The target is low-density lipoprotein receptor-related protein 5-like isoform X1 from Orbicella faveolata, possibly a single domain of it.

Target sequence: MFYKTSSEKFLIFAEADTGEIYKVPLEVPETPCYPLGITANISRPVAVDYDPVEGKIYWTDVTLELLARAFPNGSLVEVIAYGNVTTPGGLAVDYVGRNIYWTDEGASRIEVARLDGSSRTSLITSSVVEPRAILLDIGER

Starting minibinder: MKRATIRVVPDSKPPAPFESKKITKKLIKKIAKAAEELEEKDEDESYAIARFGRDDKGRRYVDITRGNYSTRVYVD

Here is the predicted structure of the unmutated complex.
């Protein structure tokens, strides 16, 4: 007997007014939607992304002015960036290179760090006046 | 070996708050359908991210990203 190796297909989003993050199965969208058990370091989550390698959710919080990550069940909540995170905007997790990128409103820059927040540095973007959404394109070499 | 390339999305704004009572089963189903259509364009991406926002005219939208593809769905 072989195990079927099939990926769970799901949708992740944040609801800022309630301070909750949701993970909804795509194959059964009529199932009642319940928030994940993430309750620490979360107040108004706005941008969210996911690392499928470690199974961790990343979010920006515009009230607490931080970036954080956790497992979907709410365990191991870690603040990965604070200080000089005044109005975090867009967020993108590079799960191949193991980096996280975000924009900071009003600073005209993109920040980059390792997924645990280490090695944080600013990238200079001459054309960015306000924060923008960031996306990653994953390709083959 | 795979690699990632960042891109800044022009004409975008930080996600805006979305009232919880506006996130209905109907809206979730609409988002899920859009995410399924993105899978048809990408190989084997198992998850999608939805980000809520408003455009320059104040219209509410949801940006759905799956793999290397994204689409915008206007609500209301």

All structures and binding outcomes here were predicted by a computer model, not measured.

The first trial, Ser12Thr, Phe18Asp and Asn68Ser, was predicted to be neutral. Binder positions 12 and 68 lost hydrogen bonds to the backbones of target Ala133 and Ile138, while position 18 was peripheral before and after. New contacts between the binder's helix and target Val24, Leu26 and Glu27 may have compensated. The starting design remained the reference.

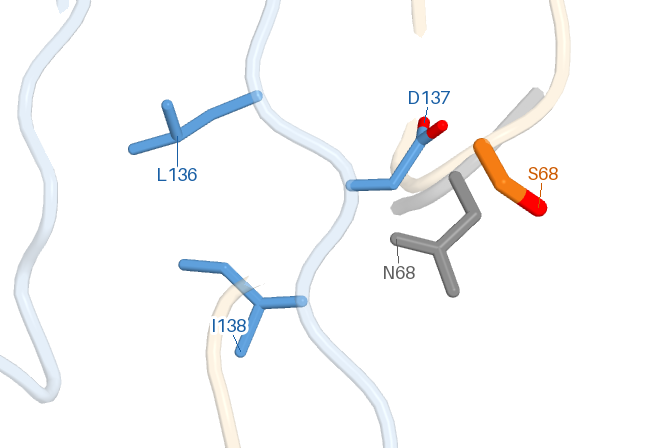
Asn68Ser beside target Leu136, Asp137 and Ile138, with the old side chain gray, the new one orange and target residues blue. Each close-up shows one of several predicted models, with close polar atoms joined by dashes; the discussion ignores those that don't recur across predictions.

Ser12Thr with Phe52Pro made the design more likely to bind, by the model, and both entered the reference. Thr12 rested against target Ala133 instead of hydrogen-bonding to it. Pro52 gave up contact with target Phe13, which binder Phe18 took over. That exchange of aromatic partners may have helped, though neither change was tested alone.

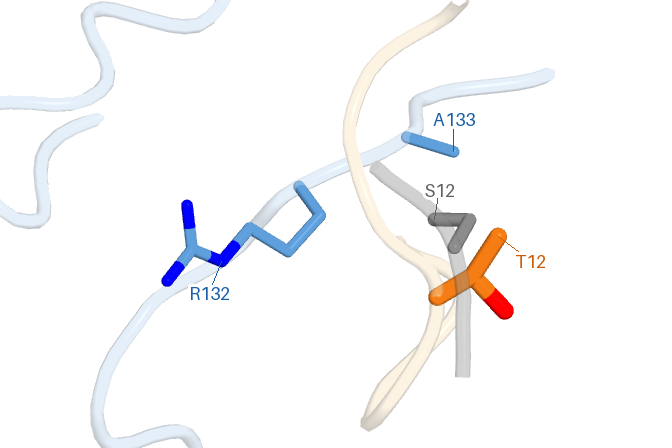
Ser12Thr near target Arg132 and Ala133.

Phe18Leu, Tyr47Leu and Ile49Tyr were predicted to be strongly deleterious and were dropped. Leu18 still reached target Phe13, but the binder sat differently. Tyr47 had lain against target Phe10, Tyr50 and Pro52, whereas Leu47 met only Tyr95. Tyr49 traded target Ile12 and Val48 for Met1. The binder's first strand probably fitted poorly with a ring removed at 47 and another added at 49.

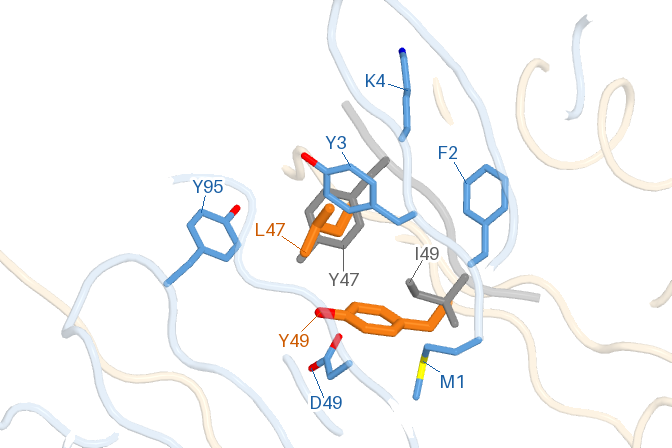
Tyr47Leu and Ile49Tyr, with the old binder overlaid on the new pose, near target Met1, Asp49 and Tyr95.

With Ala4Leu, Phe18Asp and Asn68Gly, the design was far less likely to bind, and the model could not place it reliably. In the reference, which stood, Ala4 touched target Val96 and Leu136, Phe18 covered Phe13, and Asn68 bonded to the Ile138 backbone. Aspartate at 18 had been tolerated earlier, but before that position had a hydrophobic partner. The cause could not be isolated.

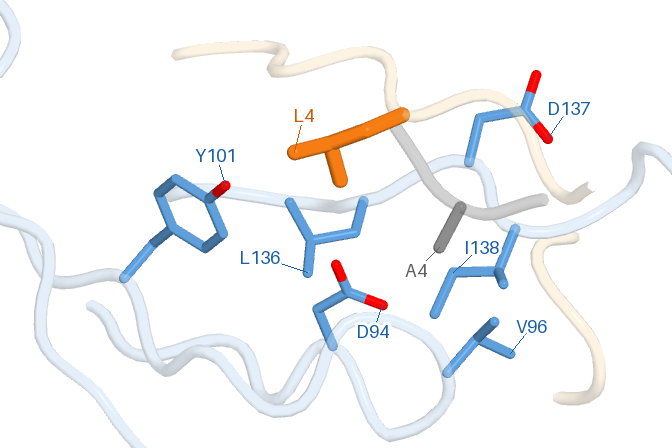
Ala4Leu among target Val96, Tyr101 and Leu136.

A strongly deleterious effect was predicted for Val9Gly with Arg51Asn, and neither was kept. Val9 had formed a backbone hydrogen bond with target Ala133 and nestled against Leu135, while glycine only grazed the area. Asn51 engaged target Val48 more closely than arginine had and added contact with Ala47. Any gain there was perhaps outweighed by a more flexible binder loop.

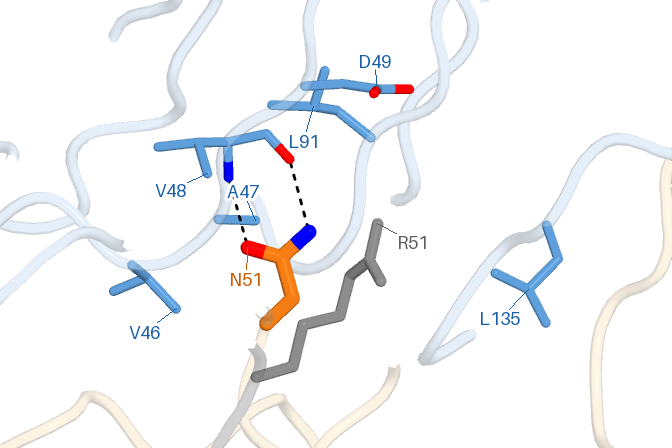
Arg51Asn beside target Ala47, Val48 and Asp49.

Thr5Glu, Pro17Thr and Ser46Asn were predicted to be beneficial and were carried forward. Asn46 preserved the backbone pairing with target Phe10 and added a hydrogen bond to the Ser6 backbone, a plausible benefit of its longer amide side chain. Thr17 touched target Ala16 as proline had. Glu5 kept its backbone bond to target Asp137, despite bringing like charges together.

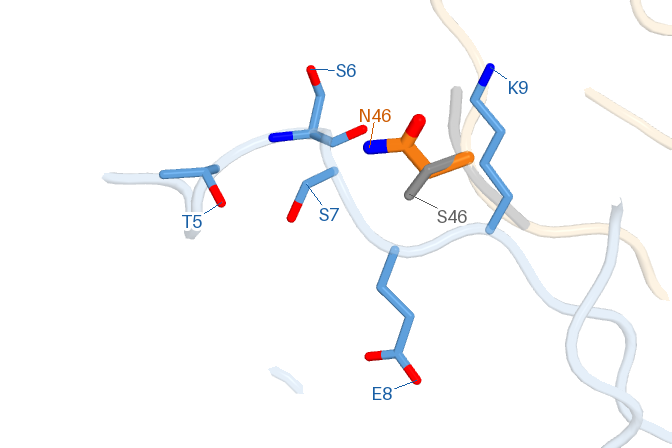
Ser46Asn alongside target residues Thr5 to Lys9.

The model judged Ile31Thr with Ala50Ser much less likely to bind, so the reference held. Both original side chains had touched target Leu11. Both replacements met Phe13 instead as the binder moved, and Ser50 added hydrogen bonds to the target's Ile12 and Ala14 backbone. Those bonds apparently could not make up for placing hydroxyl groups in a hydrophobic patch.

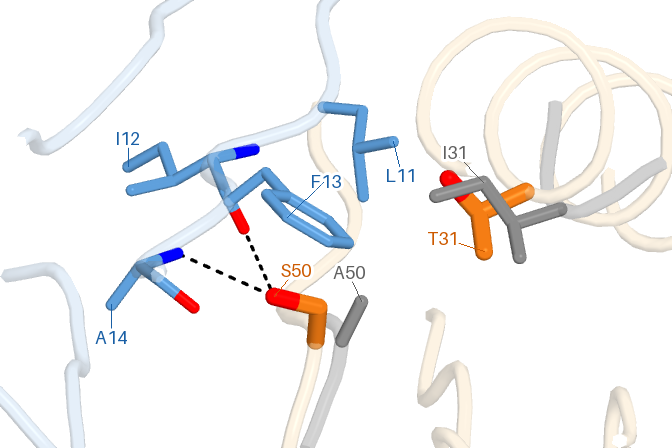
Ala50Ser and Ile31Thr against target residues Leu11 to Ala14.

Glu36Ser and Asn68Leu, predicted to be deleterious, were set aside. Glu36 had lain along target Leu26 and Glu27 and hydrogen-bonded to the latter's backbone, whereas the short serine only skimmed Leu26. Leu68 lost the bond to target Ile138. Since Ser68 had also lost it in a neutral trial, that bond alone seemed an insufficient explanation.

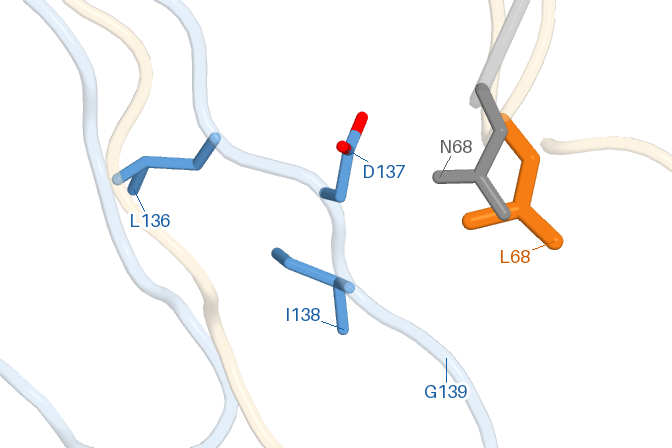
Asn68Leu near target Asp137, Ile138 and Gly139.

For Met1His, Arg7Ala and Val9Trp, the predicted effect was neutral, leaving the reference unchanged. Binder position 1 stayed marginal, Ala7 lost arginine's contact with target Leu135, and Trp9 leaned on Ala133 as valine had. Tolerance of such different sizes suggested that this loop did not occupy a tight pocket.

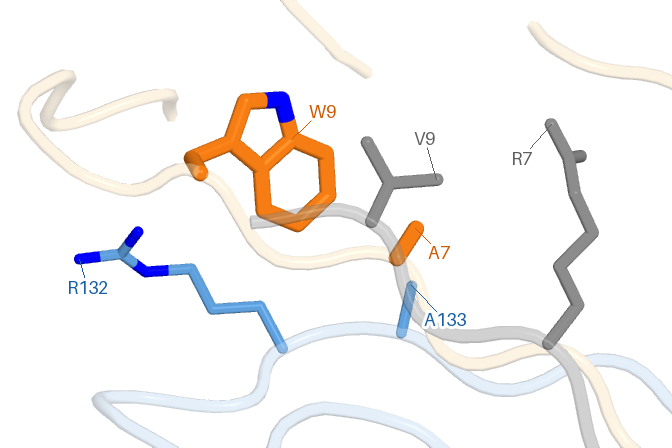
Val9Trp and Arg7Ala, with the old binder overlaid on the new pose, near target Arg132 and Ala133.

Lys2Arg, Glu5Arg and Tyr47Phe left the design about as likely to bind, by the model, and were not adopted. Arg2 slipped away from target Gly139 and Glu140. Arg5 removed the like-charge pairing with target Asp137 but also lost the backbone bond. Phe47 retained target Phe10, Tyr50 and Pro52 and added Tyr95, suggesting that the ring mattered more than the hydroxyl.

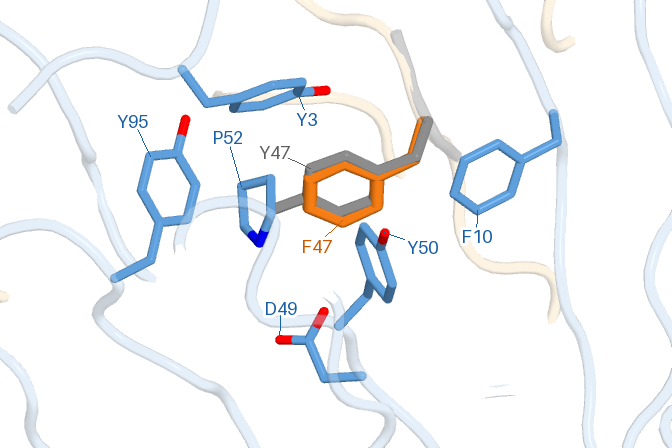
Tyr47Phe among target Phe10, Tyr50, Pro52 and Tyr95.

Ala50Phe, Arg51Trp and Arg66Met were rejected with a strongly deleterious prediction. Phe50 lost alanine's backbone pairing with target Ile12 and reached Met1 and Phe2 in a displaced complex. Trp51 met target Ala133, and Met66 lost arginine's faint contacts. Two large neighboring rings probably kept the binder strand from lying close to the target's.

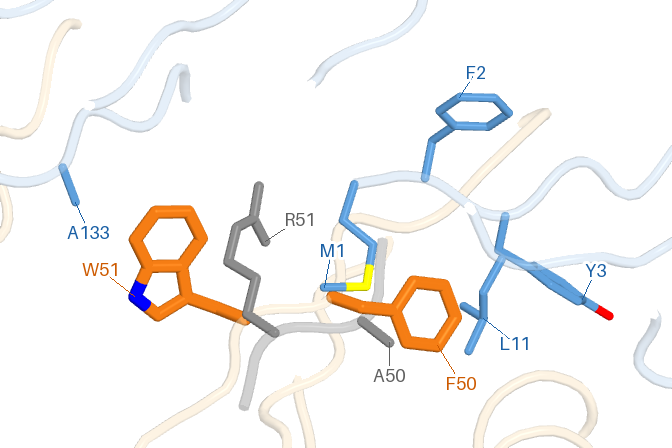
Ala50Phe and Arg51Trp, with the old binder overlaid on the new pose, near target Met1, Phe2, Leu11 and Ala133.

Ala48Gln with Pro52Arg was far less likely to bind, by the model, and yielded no dependable complex, so the reference stayed. Ala48 had paired with the backbones of target Phe10 and Ile12 and touched Leu11, leaving presumably little room for glutamine. Pro52 had no persistent target partner, although replacing it could have altered the binder's own shape.

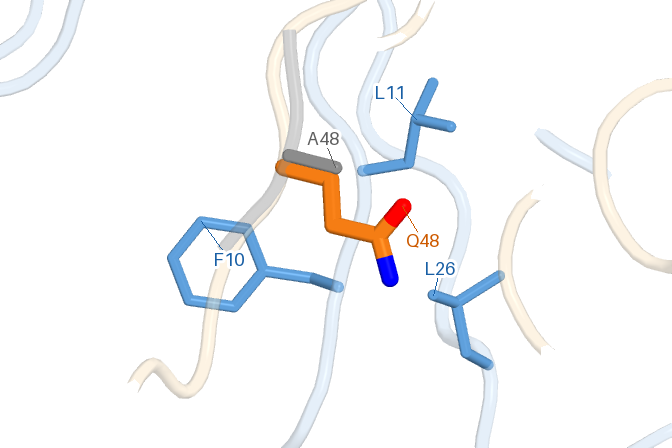
Ala48Gln near target Phe10, Leu11 and Leu26.

Phe18His and Asn68Phe were predicted to be strongly deleterious and were discarded. The changes replaced the hydrophobic partner of target Phe13 with a more polar ring, and the amide bonded to target Ile138 with a bulky one. No reliable binding arrangement emerged to show which mattered more.

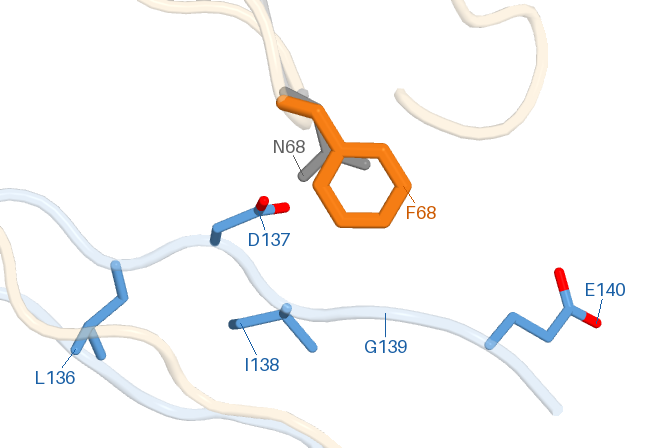
Asn68Phe beside target residues Leu136 to Glu140.

The combination of Val8Pro, Ala16Gly and Glu39Val was predicted to be beneficial and became the reference. Val39 gave up a salt bridge with target Lys9 but stayed against that residue, gained Leu26 and removed a negative charge near Glu27. A small hydrophobic side chain may have suited this spot better. Pro8 lost contact with target Ile110 and Gly16 had no lasting partner, so any contribution from them was unexplained.

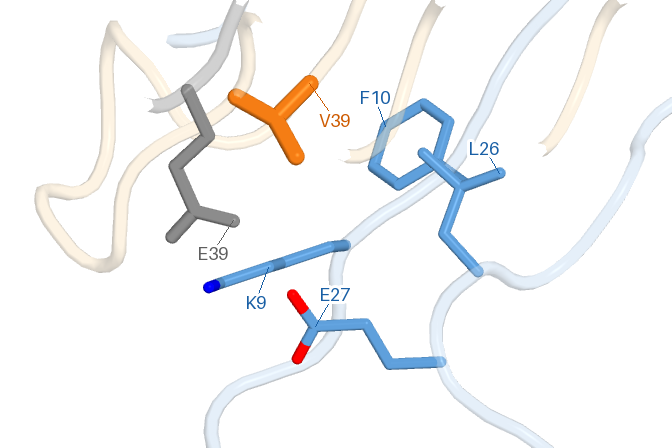
Glu39Val among target Lys9, Leu26 and Glu27.

Pro14Met and Ile49Thr gave a design more likely to bind, by the model, and both were kept. Met14 lost proline's contact with target Arg132, while Thr49 touched Ile12 in place of Val48. Nearby, binder Gly16 and Thr17 gained hydrogen bonds to target Ala16 and Glu15. Removing proline may have let the loop settle there, and threonine's compact, branched side chain suits a strand.

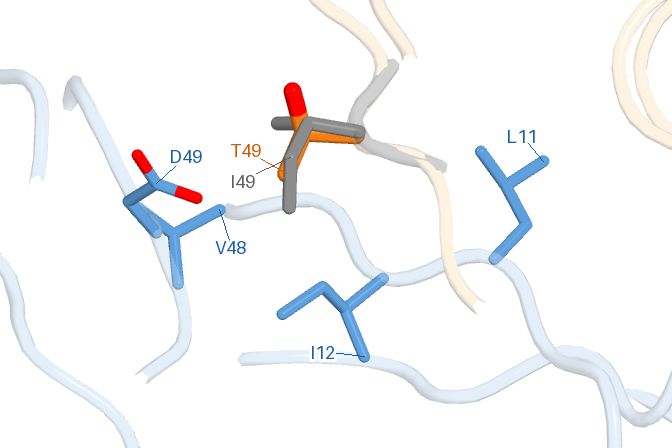
Ile49Thr near target Ile12, Val48 and Asp49.

Val9Ala, Asp44Gln and Ile64Leu made the design less likely to bind, by the model, and were not retained. Binder positions 9 and 44 had no stable target contacts before or after, and position 64 only brushed target Leu11. Binder Lys29 and Glu36 lost contacts with target Thr31 and Glu27, but the changed residues offered no direct explanation.

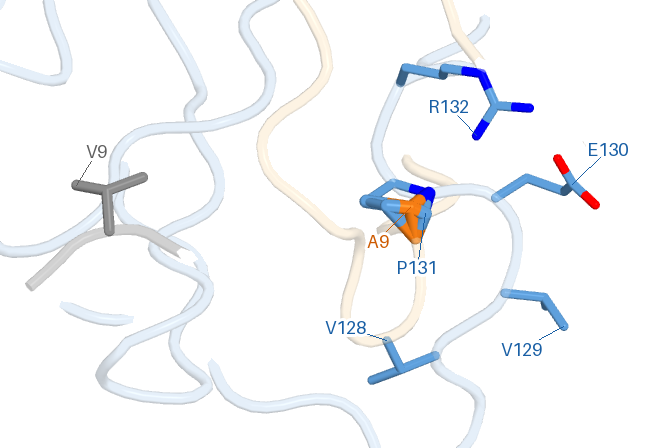
Val9Ala, with the old binder overlaid on the new pose, near target residues Val128 to Arg132.

The best design overall came from the Pro14Met and Ile49Thr trial and also carried Thr5Glu, Val8Pro, Ser12Thr, Ala16Gly, Pro17Thr, Glu39Val, Ser46Asn and Phe52Pro. By the model, it was far more likely to bind than the start, and its interface was confidently predicted.

Final sequence: MKRAEIRPVPDTKMPGTFESKKITKKLIKKIAKAAEELVEKDEDENYATARPGRDDKGRRYVDITRGNYSTRVYVD

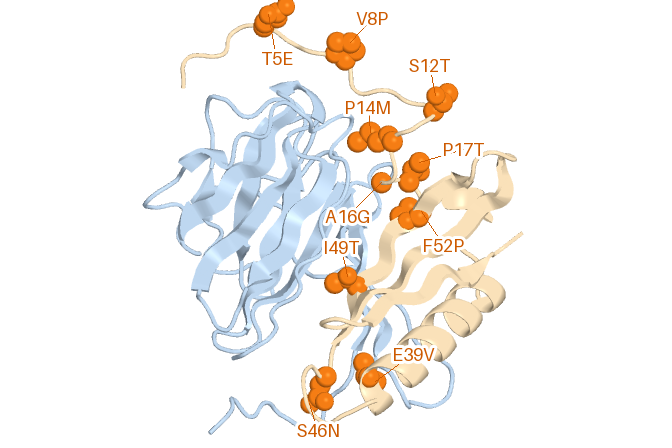
The final complex, with the target pale blue, the binder pale orange and side chains that differ from the start as orange spheres.

Though drawn from combined changes, the predictions favored a binder whose residues 46 to 50 paired with the backbone of target Phe10 and Ile12. They favored asparagine at 46, an aromatic ring at 47, alanine at 48 and 50, and a compact, branched residue at 49. Around that strand, binder Phe18, Ile28, Ile31, Ala35 and Val39 gave hydrophobic cover to target Phe13, Val24, Leu11, Leu26 and Lys9. Hydrogen bonds from binder Gly16, Thr17, Glu36 and Asn68 lined the edges, while the N-terminal loop appeared more forgiving. Combinations placing bulk at binder positions 48 to 51, polar groups against target Leu11 or Phe13, glycine or alanine at binder position 9, or large hydrophobic residues at 68 were predicted to be deleterious.